The target is a Ger(X)C family germination protein from Laceyella.

Target sequence: MKHWCHAILVCLLLLTLTGCGDQLYLENADIPLSVGLDMDDEGKIIVVSSAPVFNEEANKKTHFEQSTALSFRQNRKLLNSQSQGNVIAGKIQNLIISKQMLKRINAFPILDVIFRDPKSEINARALVVDGSLEDLQNISMEDKGRLGIAIRDTIDAAHQVSSTVLTRVIDFRGQMLDNRVTPYLTEMRIRGQDYAITGTALLNKDGKYATSLDQNESSLLLLLQHQTEYPLQLPFTAPLQLPFTTPPNMAPSDPTMSQMNVSLTINRYKISSDYAQGRFHFEFQVDLTANLSERTFPFDMKTERRKLEQVIEKQLQQKLERLIAKIQHHRLDPMGLGRVAQAYHYPIWKQVQNNWPETLAKADIRVTPHVTIKSYGITF

Starting binder: KTIINITTTTIIDGGDATLDPKVTIDSTGNKKEQRRLRRLVRRIVRRLVRFQIRIVRRILRVLRK

Computed backbone of the complex, before any changes:
Amino acid sequence: MKHWCHAILVCLLLLTLTGCGDQLYLENADIPLSVGLDMDDEGKIIVVSSAPVFNEEANKKTHFEQSTALSFRQNRKLLNSQSQGNVIAGKIQNLIISKQMLKRINAFPILDVIFRDPKSEINARALVVDGSLEDLQNISMEDKGRLGIAIRDTIDAAHQVSSTVLTRVIDFRGQMLDNRVTPYLTEMRIRGQDYAITGTALLNKDGKYATSLDQNESSLLLLLQHQTEYPLQLPFTAPLQLPFTTPPNMAPSDPTMSQMNVSLTINRYKISSDYAQGRFHFEFQVDLTANLSERTFPFDMKTERRKLEQVIEKQLQQKLERLIAKIQHHRLDPMGLGRVAQAYHYPIWKQVQNNWPETLAKADIRVTPHVTIKSYGITF
Amino acid sequence: KTIINITTTTIIDGGDATLDPKVTIDSTGNKKEQRRLRRLVRRIVRRLVRFQIRIVRRILRVLRK
Repeated sequence: MKHWCHAILVCLLLLTLTGCGDQLYLENADIPLSVGLDMDDEGKIIVVSSAPVFNEEANKKTHFEQSTALSFRQNRKLLNSQSQGNVIAGKIQNLIISKQMLKRINAFPILDVIFRDPKSEINARALVVDGSLEDLQNISMEDKGRLGIAIRDTIDAAHQVSSTVLTRVIDFRGQMLDNRVTPYLTEMRIRGQDYAITGTALLNKDGKYATSLDQNESSLLLLLQHQTEYPLQLPFTAPLQLPFTTPPNMAPSDPTMSQMNVSLTINRYKISSDYAQGRFHFEFQVDLTANLSERTFPFDMKTERRKLEQVIEKQLQQKLERLIAKIQHHRLDPMGLGRVAQAYHYPIWKQVQNNWPETLAKADIRVTPHVTIKSYGITF
Repeated sequence: KTIINITTTTIIDGGDATLDPKVTIDSTGNKKEQRRLRRLVRRIVRRLVRFQIRIVRRILRVLRK
């Protein structure tokens, strides 16, 4: 008796889940949306909203374009009669801002409409495009209707291998309003009919484009930000024998030096701070585990392990010092060291908070990495 | 069966703005399905135009200052 009632209820629930998917999606569901901002050479602002609705297989294609231009000056009655209430645009997947626009203006006041939409900002990605938004229409995909989802997934995949930051629209809004940090966004380049994540764009305190980080510099930034969700992927040069990948013709002018990719995991992370002699002093103390590819066999791991650790530590320290110098040169704080200054040195923070990146540019910033190599299949 | 892309582009030049909703329909459906899709597309275009108008109003307000 009771088993029959539960079976009937489960069947009824299953029937309700399959009945109205197509109609419900189109009338009541949030539509995936990409929003783009660009500026042309003449200073005209370009706003693009793109909404793919369906993605089904198509073996015969009938392309139909329809456009109707509207002028707000000529259509003020239409503009004034539009509801200002519920602006249900859809679920924003990406907010795309051209590098050329960010070189010229702070886009934050324009983005206020997007930042105030509570439905779209939790999971939406914010990114900088190196190229025009017109170039996005040239991207070759069988299903251009899912381009926004594809971009989001590509950003997430790049972040999982430490090639870029993960900055959501809500994170970007917070960075623009927080004087303890300067903004950082994923950078994408459009090349012909394809796109690639190339690293991270850094904005200054005025919300304008300052400089770009490549994929390796982006991994180093993630280290300084204490990103621990995924291992950091970085190349190093070491005196290794590579028995499987070193043909004689491919050997460099230094045959004892080979490039290897290392997966780094942060085990311990500490920032120390002091204010002395008219400047801040920061020190990053970071303990990392290095995982090496088996293709670095055979070297004697028991005997040479500490030497290789010291090589990685030295190069990592030099790479981090170059990144920090670049950040200070551009008057930036993508690490958010302003939070440390505010928390531990508040009387001095109050004096410098309105132009914190200039103060940070004069600071002594040191980094002390400690690397331990994880053994392959044998615990030391 | 069907790929529908709706792109709305607005160009803002000084105090003027031109909004251009572009619709691309790639379909193999029959005429009955195409009429249903056109009604649906019209509704979605209206939603996107309302969104674009909100963005344009904000941009024009910022540019006046």

All structures and binding changes described here are computed predictions, and none has been confirmed by measurement.

## Design 1: position 19

The first substitution is L to S at position 19, in the binder's second strand. L19 forms a backbone hydrogen bond with target L70 and also rests against that residue.

As a variant of the starting binder, this design is a weaker predicted binder. No reliable pose emerges, so its contacts cannot be read. Serine is small and polar, and the loss of leucine's nonpolar surface is a plausible cause. The starting binder remains the working design, meaning the best so far.

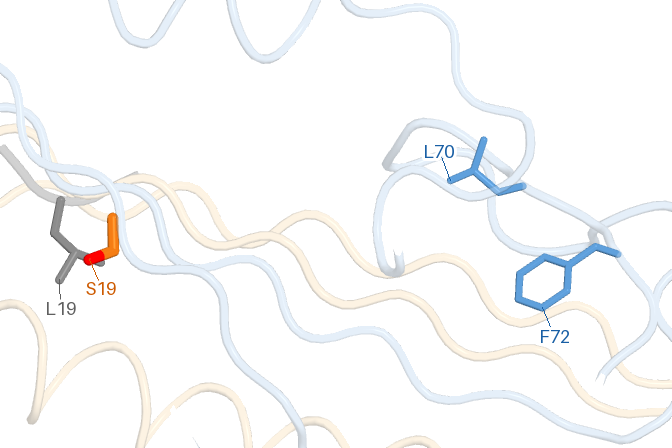
L to S at binder position 19 near target L70 and F72, with the old side chain gray, the new one orange and target residues blue. Throughout, dashed lines are the polar contacts of just the one model drawn; a bond that most other predictions lack is treated as absent in the text.

## Design 2: position 16

Next is D to F at position 16, in the same strand. D16 lies against target R73 and forms a salt bridge with it.

The binder with F16 is predicted to roughly match the working design. The ring contacts target S71, F72 and R73, and this added surface may compensate for the lost charge pair. The substitution is not kept.

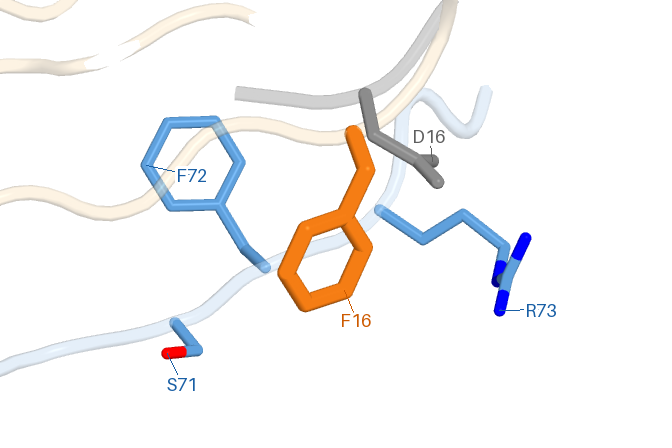
D to F at binder position 16, beside target S71, F72 and R73.

## Design 3: position 2

This design changes T to R at position 2, in the first strand. T2 only grazes target F54, N55 and E56.

Grafting R2 onto the working design leaves its predicted grip about the same. R2 contacts target N55 and A58 and makes a backbone hydrogen bond with N55, while binder K1 loses its backbone bond to target E57. The gains and losses may simply cancel. T2 stays.

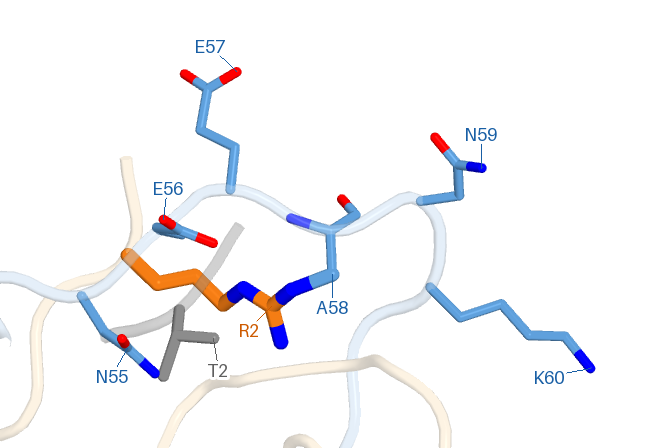
T to R at binder position 2, with the old binder laid onto the new pose, near target N55 through K60.

## Design 4: positions 21 and 25

Two substitutions enter the second strand together: P to T at position 21 and I to V at position 25. P21 has only marginal contact with target Q66, S67 and T68. I25 makes a backbone hydrogen bond with target F64.

The predicted effect on binding is strongly favorable. T21 forms a backbone hydrogen bond with target T68, and V25 keeps its bond to F64 while also nestling against it. In the helix, binder R54 gains a salt bridge to target D117.

Proline lacks a backbone NH and tends to interrupt strand pairing, whereas threonine suits a strand. Better pairing is therefore a reasonable explanation, but neither substitution is tested alone, so the gain belongs to the pair. Both enter the working design.

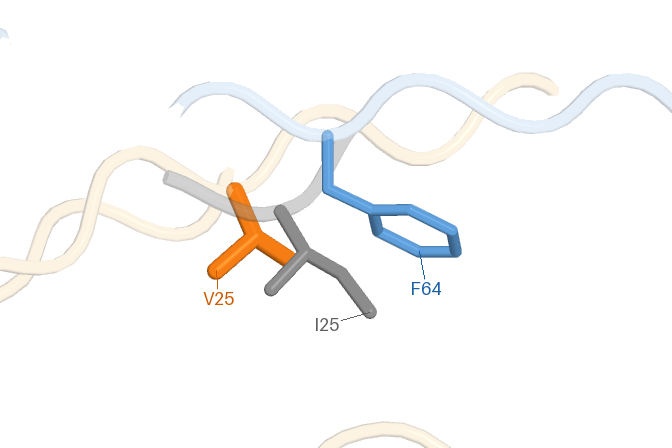
I to V at binder position 25, beside target F64.

## Design 5: position 40

Here the substitution is L to F at position 40, in the binder's helix. In the working design, L40 has no consistent contact with the target.

This variant is expected to bind more weakly than the working design. F40 reaches target L26 and V53, but binder I44 loses contact with V53. The larger ring may displace a useful neighbor, a reminder that touching more of the target need not help. L40 stays.

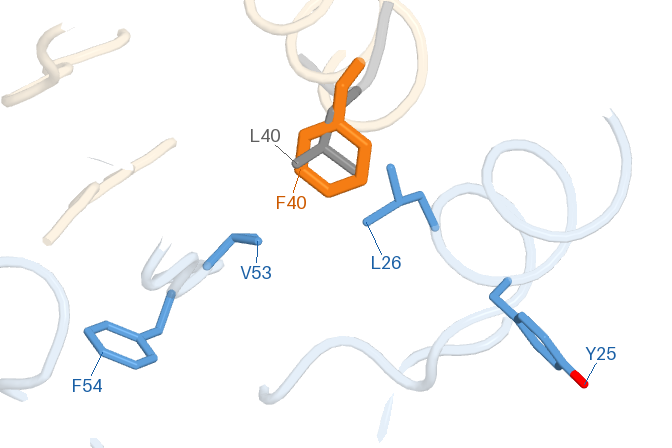
L to F at binder position 40, near target Y25, L26, V53 and F54.

## Design 6: position 47

Further along the helix comes R to Q at position 47. R47 leans against target I31.

The binder with Q47 is predicted to outbind the working design. Q47 contacts target V87 and I88 and makes a backbone hydrogen bond with I88. A shorter, neutral side chain probably fits this largely nonpolar loop segment better than a long, charged one. Q47 is carried forward.

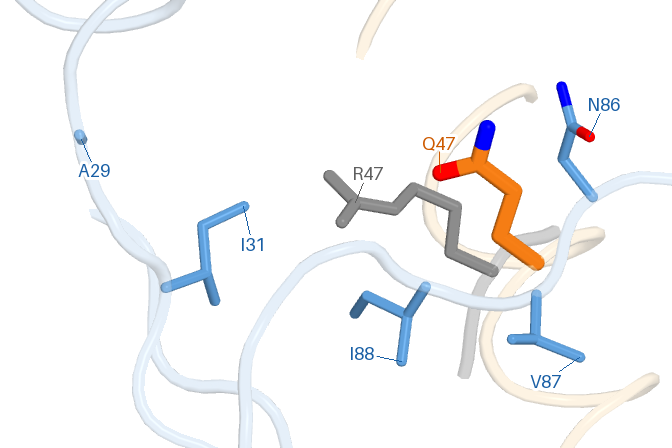
R to Q at binder position 47, near target A29, I31, N86, V87 and I88.

## Design 7: position 19

L to S at position 19 now goes into the binder carrying T21, V25 and Q47. Here L19 has its backbone hydrogen bond to target L70 and lies against target F72.

Introducing S19 loosens the modelled grip. Serine keeps the backbone bond and touches L70, but no longer reaches F72. Nearby, binder D16 loses hydrogen bonds to target S71 and R73, and binder D20 loses one to target T68. Together with design 1, this suggests that leucine's nonpolar bulk steadies this part of the strand. L19 stays.

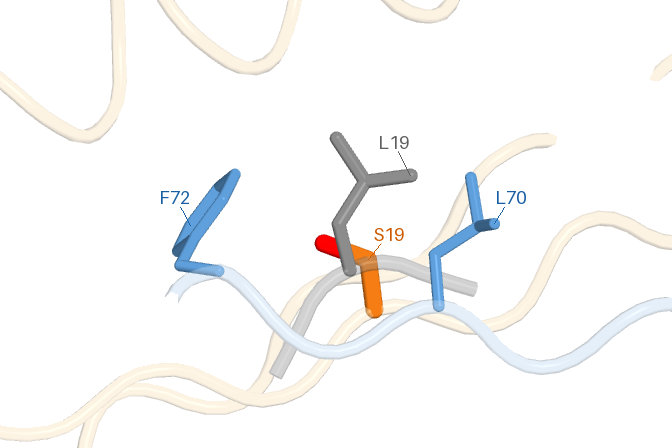
L to S at binder position 19, beside target L70 and F72.

## Design 8: positions 3 and 36

This design combines I to K at position 3, in the first strand, with R to I at position 36, in the helix. I3 sits against target F54, and R36 just brushes target D22.

The computed effect on binding is unfavorable. K3 contacts target E56, E57, A58 and D143 without forming a salt bridge, and I36 finds no lasting partner. Binder T2 also loses its backbone bond to target N55. Giving up the nonpolar contact between I3 and F54 may be costly, but the two substitutions cannot be separated. Neither is kept.

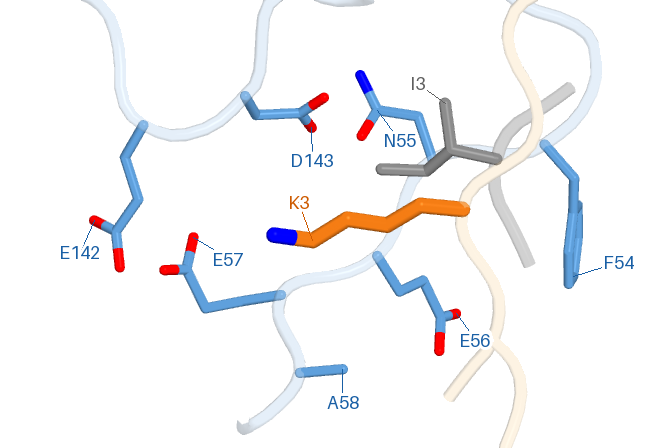
I to K at binder position 3, near target F54 through A58, E142 and D143.

## Design 9: position 23

The substitution is V to K at position 23, in the second strand. V23 pairs with target Q66 through a backbone hydrogen bond.

Compared with the working design, this is a weaker predicted binder. K23 keeps the backbone bond and adds both contact and further hydrogen bonding with Q66. Along the strand, however, binder D16, D20 and D26 lose interactions with target S71, T68 and K61, respectively. Valine's branched side chain favors an extended backbone, which may matter more than lysine's local gains. V23 stays.

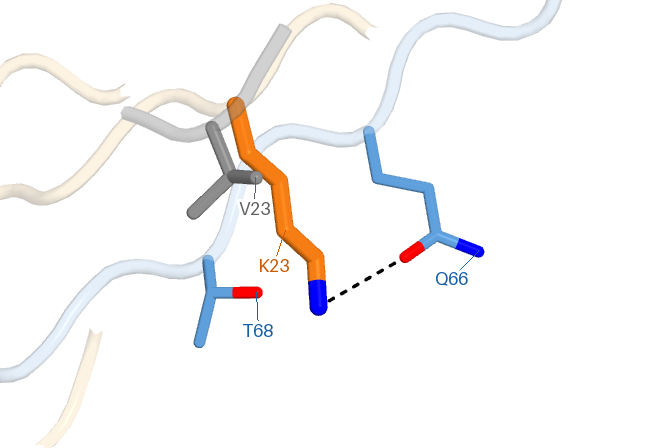
V to K at binder position 23, beside target Q66 and T68.

## Design 10: positions 4 and 11

The first strand receives I to M at position 4 and I to E at position 11. I4 lies against target V53 and shares a backbone hydrogen bond with it. I11 contacts target K44.

The binder with both substitutions is predicted to fall far short of the working design. M4 preserves the interactions with V53, while E11 comes close to target D40, another negative charge. Repulsion is a likely contributor, although an effect of M4 cannot be excluded. Both isoleucines stay.

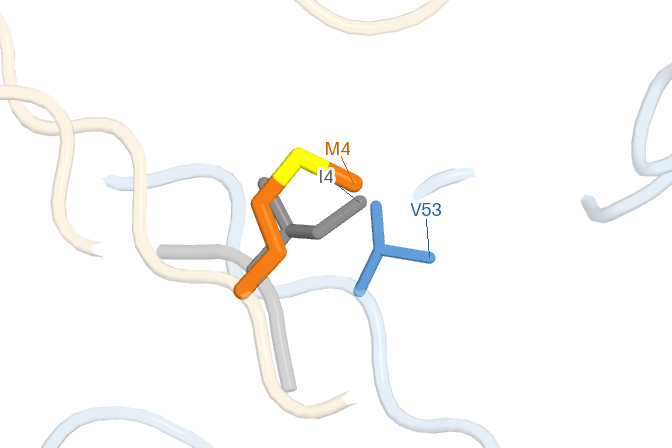
I to M at binder position 4, beside target V53.

## Design 11: position 25

Next is V to L at position 25. V25 touches target F64 and is hydrogen bonded to its backbone.

Placing L25 in the working design leaves its expected grip essentially unchanged. Leucine retains both interactions, so the site seems to accept either nonpolar side chain. V25 stays.

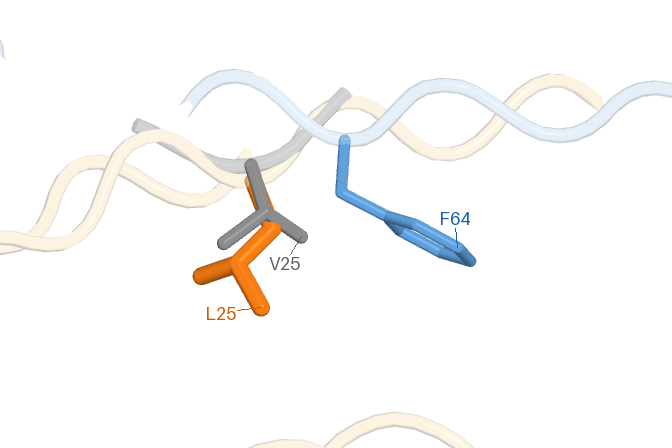
V to L at binder position 25, beside target F64.

## Design 12: position 10

This design changes T to S at position 10, in the first strand. T10 makes a backbone hydrogen bond with target V47.

The predicted effect on binding is favorable. S10 makes the same bond and gains no new partner, so the contacts do not explain the improvement. Removing threonine's methyl group might ease local crowding, but that is conjecture. S10 joins the working design.

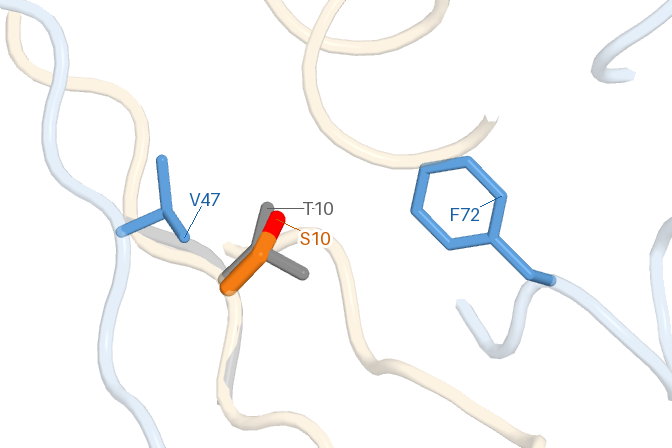
T to S at binder position 10, near target V47 and F72.

## Design 13: position 59

The substitution is I to R at position 59, in the helix. I59 sits among target V47, I110 and V113.

This variant is predicted to bind far more weakly than the working design. The pose shifts, and R59 contacts target I45 and I110 but not V47 or V113. Binder Q47 also loses contact with target I88. A charged side chain is costly to bury among nonpolar residues, which probably forces the rearrangement. I59 stays.

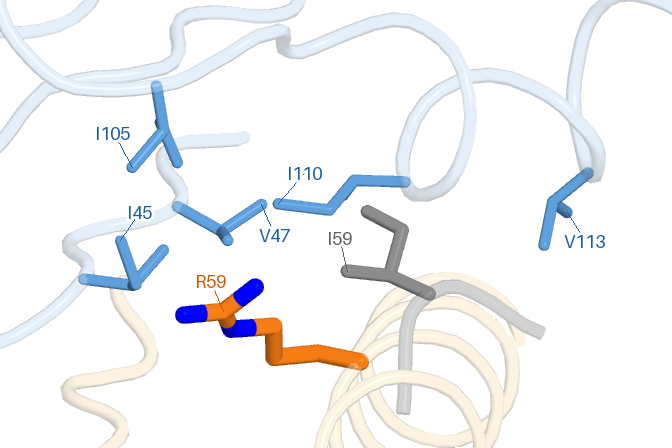
I to R at binder position 59, near target I45, V47, I105, I110 and V113.

## The resulting binder

The best design overall is design 12, which carries T to S at position 10, P to T at position 21, I to V at position 25 and R to Q at position 47. It is predicted to bind far better than the starting binder, and its interface is modelled with confidence.

Final binder: KTIINITTTSIIDGGDATLDTKVTVDSTGNKKEQRRLRRLVRRIVRQLVRFQIRIVRRILRVLRK

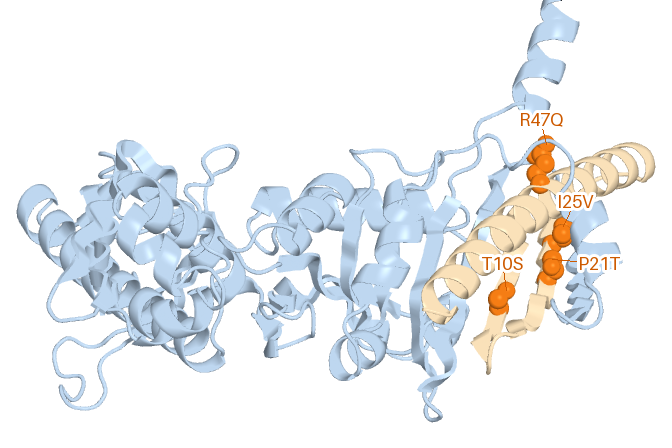
The whole final complex, with the target pale blue, the binder pale orange and side chains that differ from the start as orange spheres.

## What the predictions favor

The predictions favor two binder strands that pair backbone to backbone with the target, one along target I45 to N55 and the other along target T62 to F72. In the first, they prefer serine to threonine at binder position 10 and support keeping isoleucine at 3, 4 and 11, although those three were changed only in paired substitutions. In the second, they favor leucine at 19, valine at 23, and threonine at 21 together with valine at 25, where leucine does about as well. Position 2 tolerates arginine, and position 16 tolerates phenylalanine.

On the helix, the predictions favor neutral glutamine at binder position 47, beside target V87 and I88, and nonpolar isoleucine at 59, against target V47, I110 and V113. Binder F51, I53, I55 and V56 supply further nonpolar contacts, and R54 and R58 pair with target D117, though none of these was varied.

The clearest thing to avoid is arginine in the nonpolar site at binder position 59. The predictions also disfavor serine at 19, lysine at 23 and phenylalanine at 40. With less certainty, they argue against proline at 21 and a negative charge at 11, close to target D40.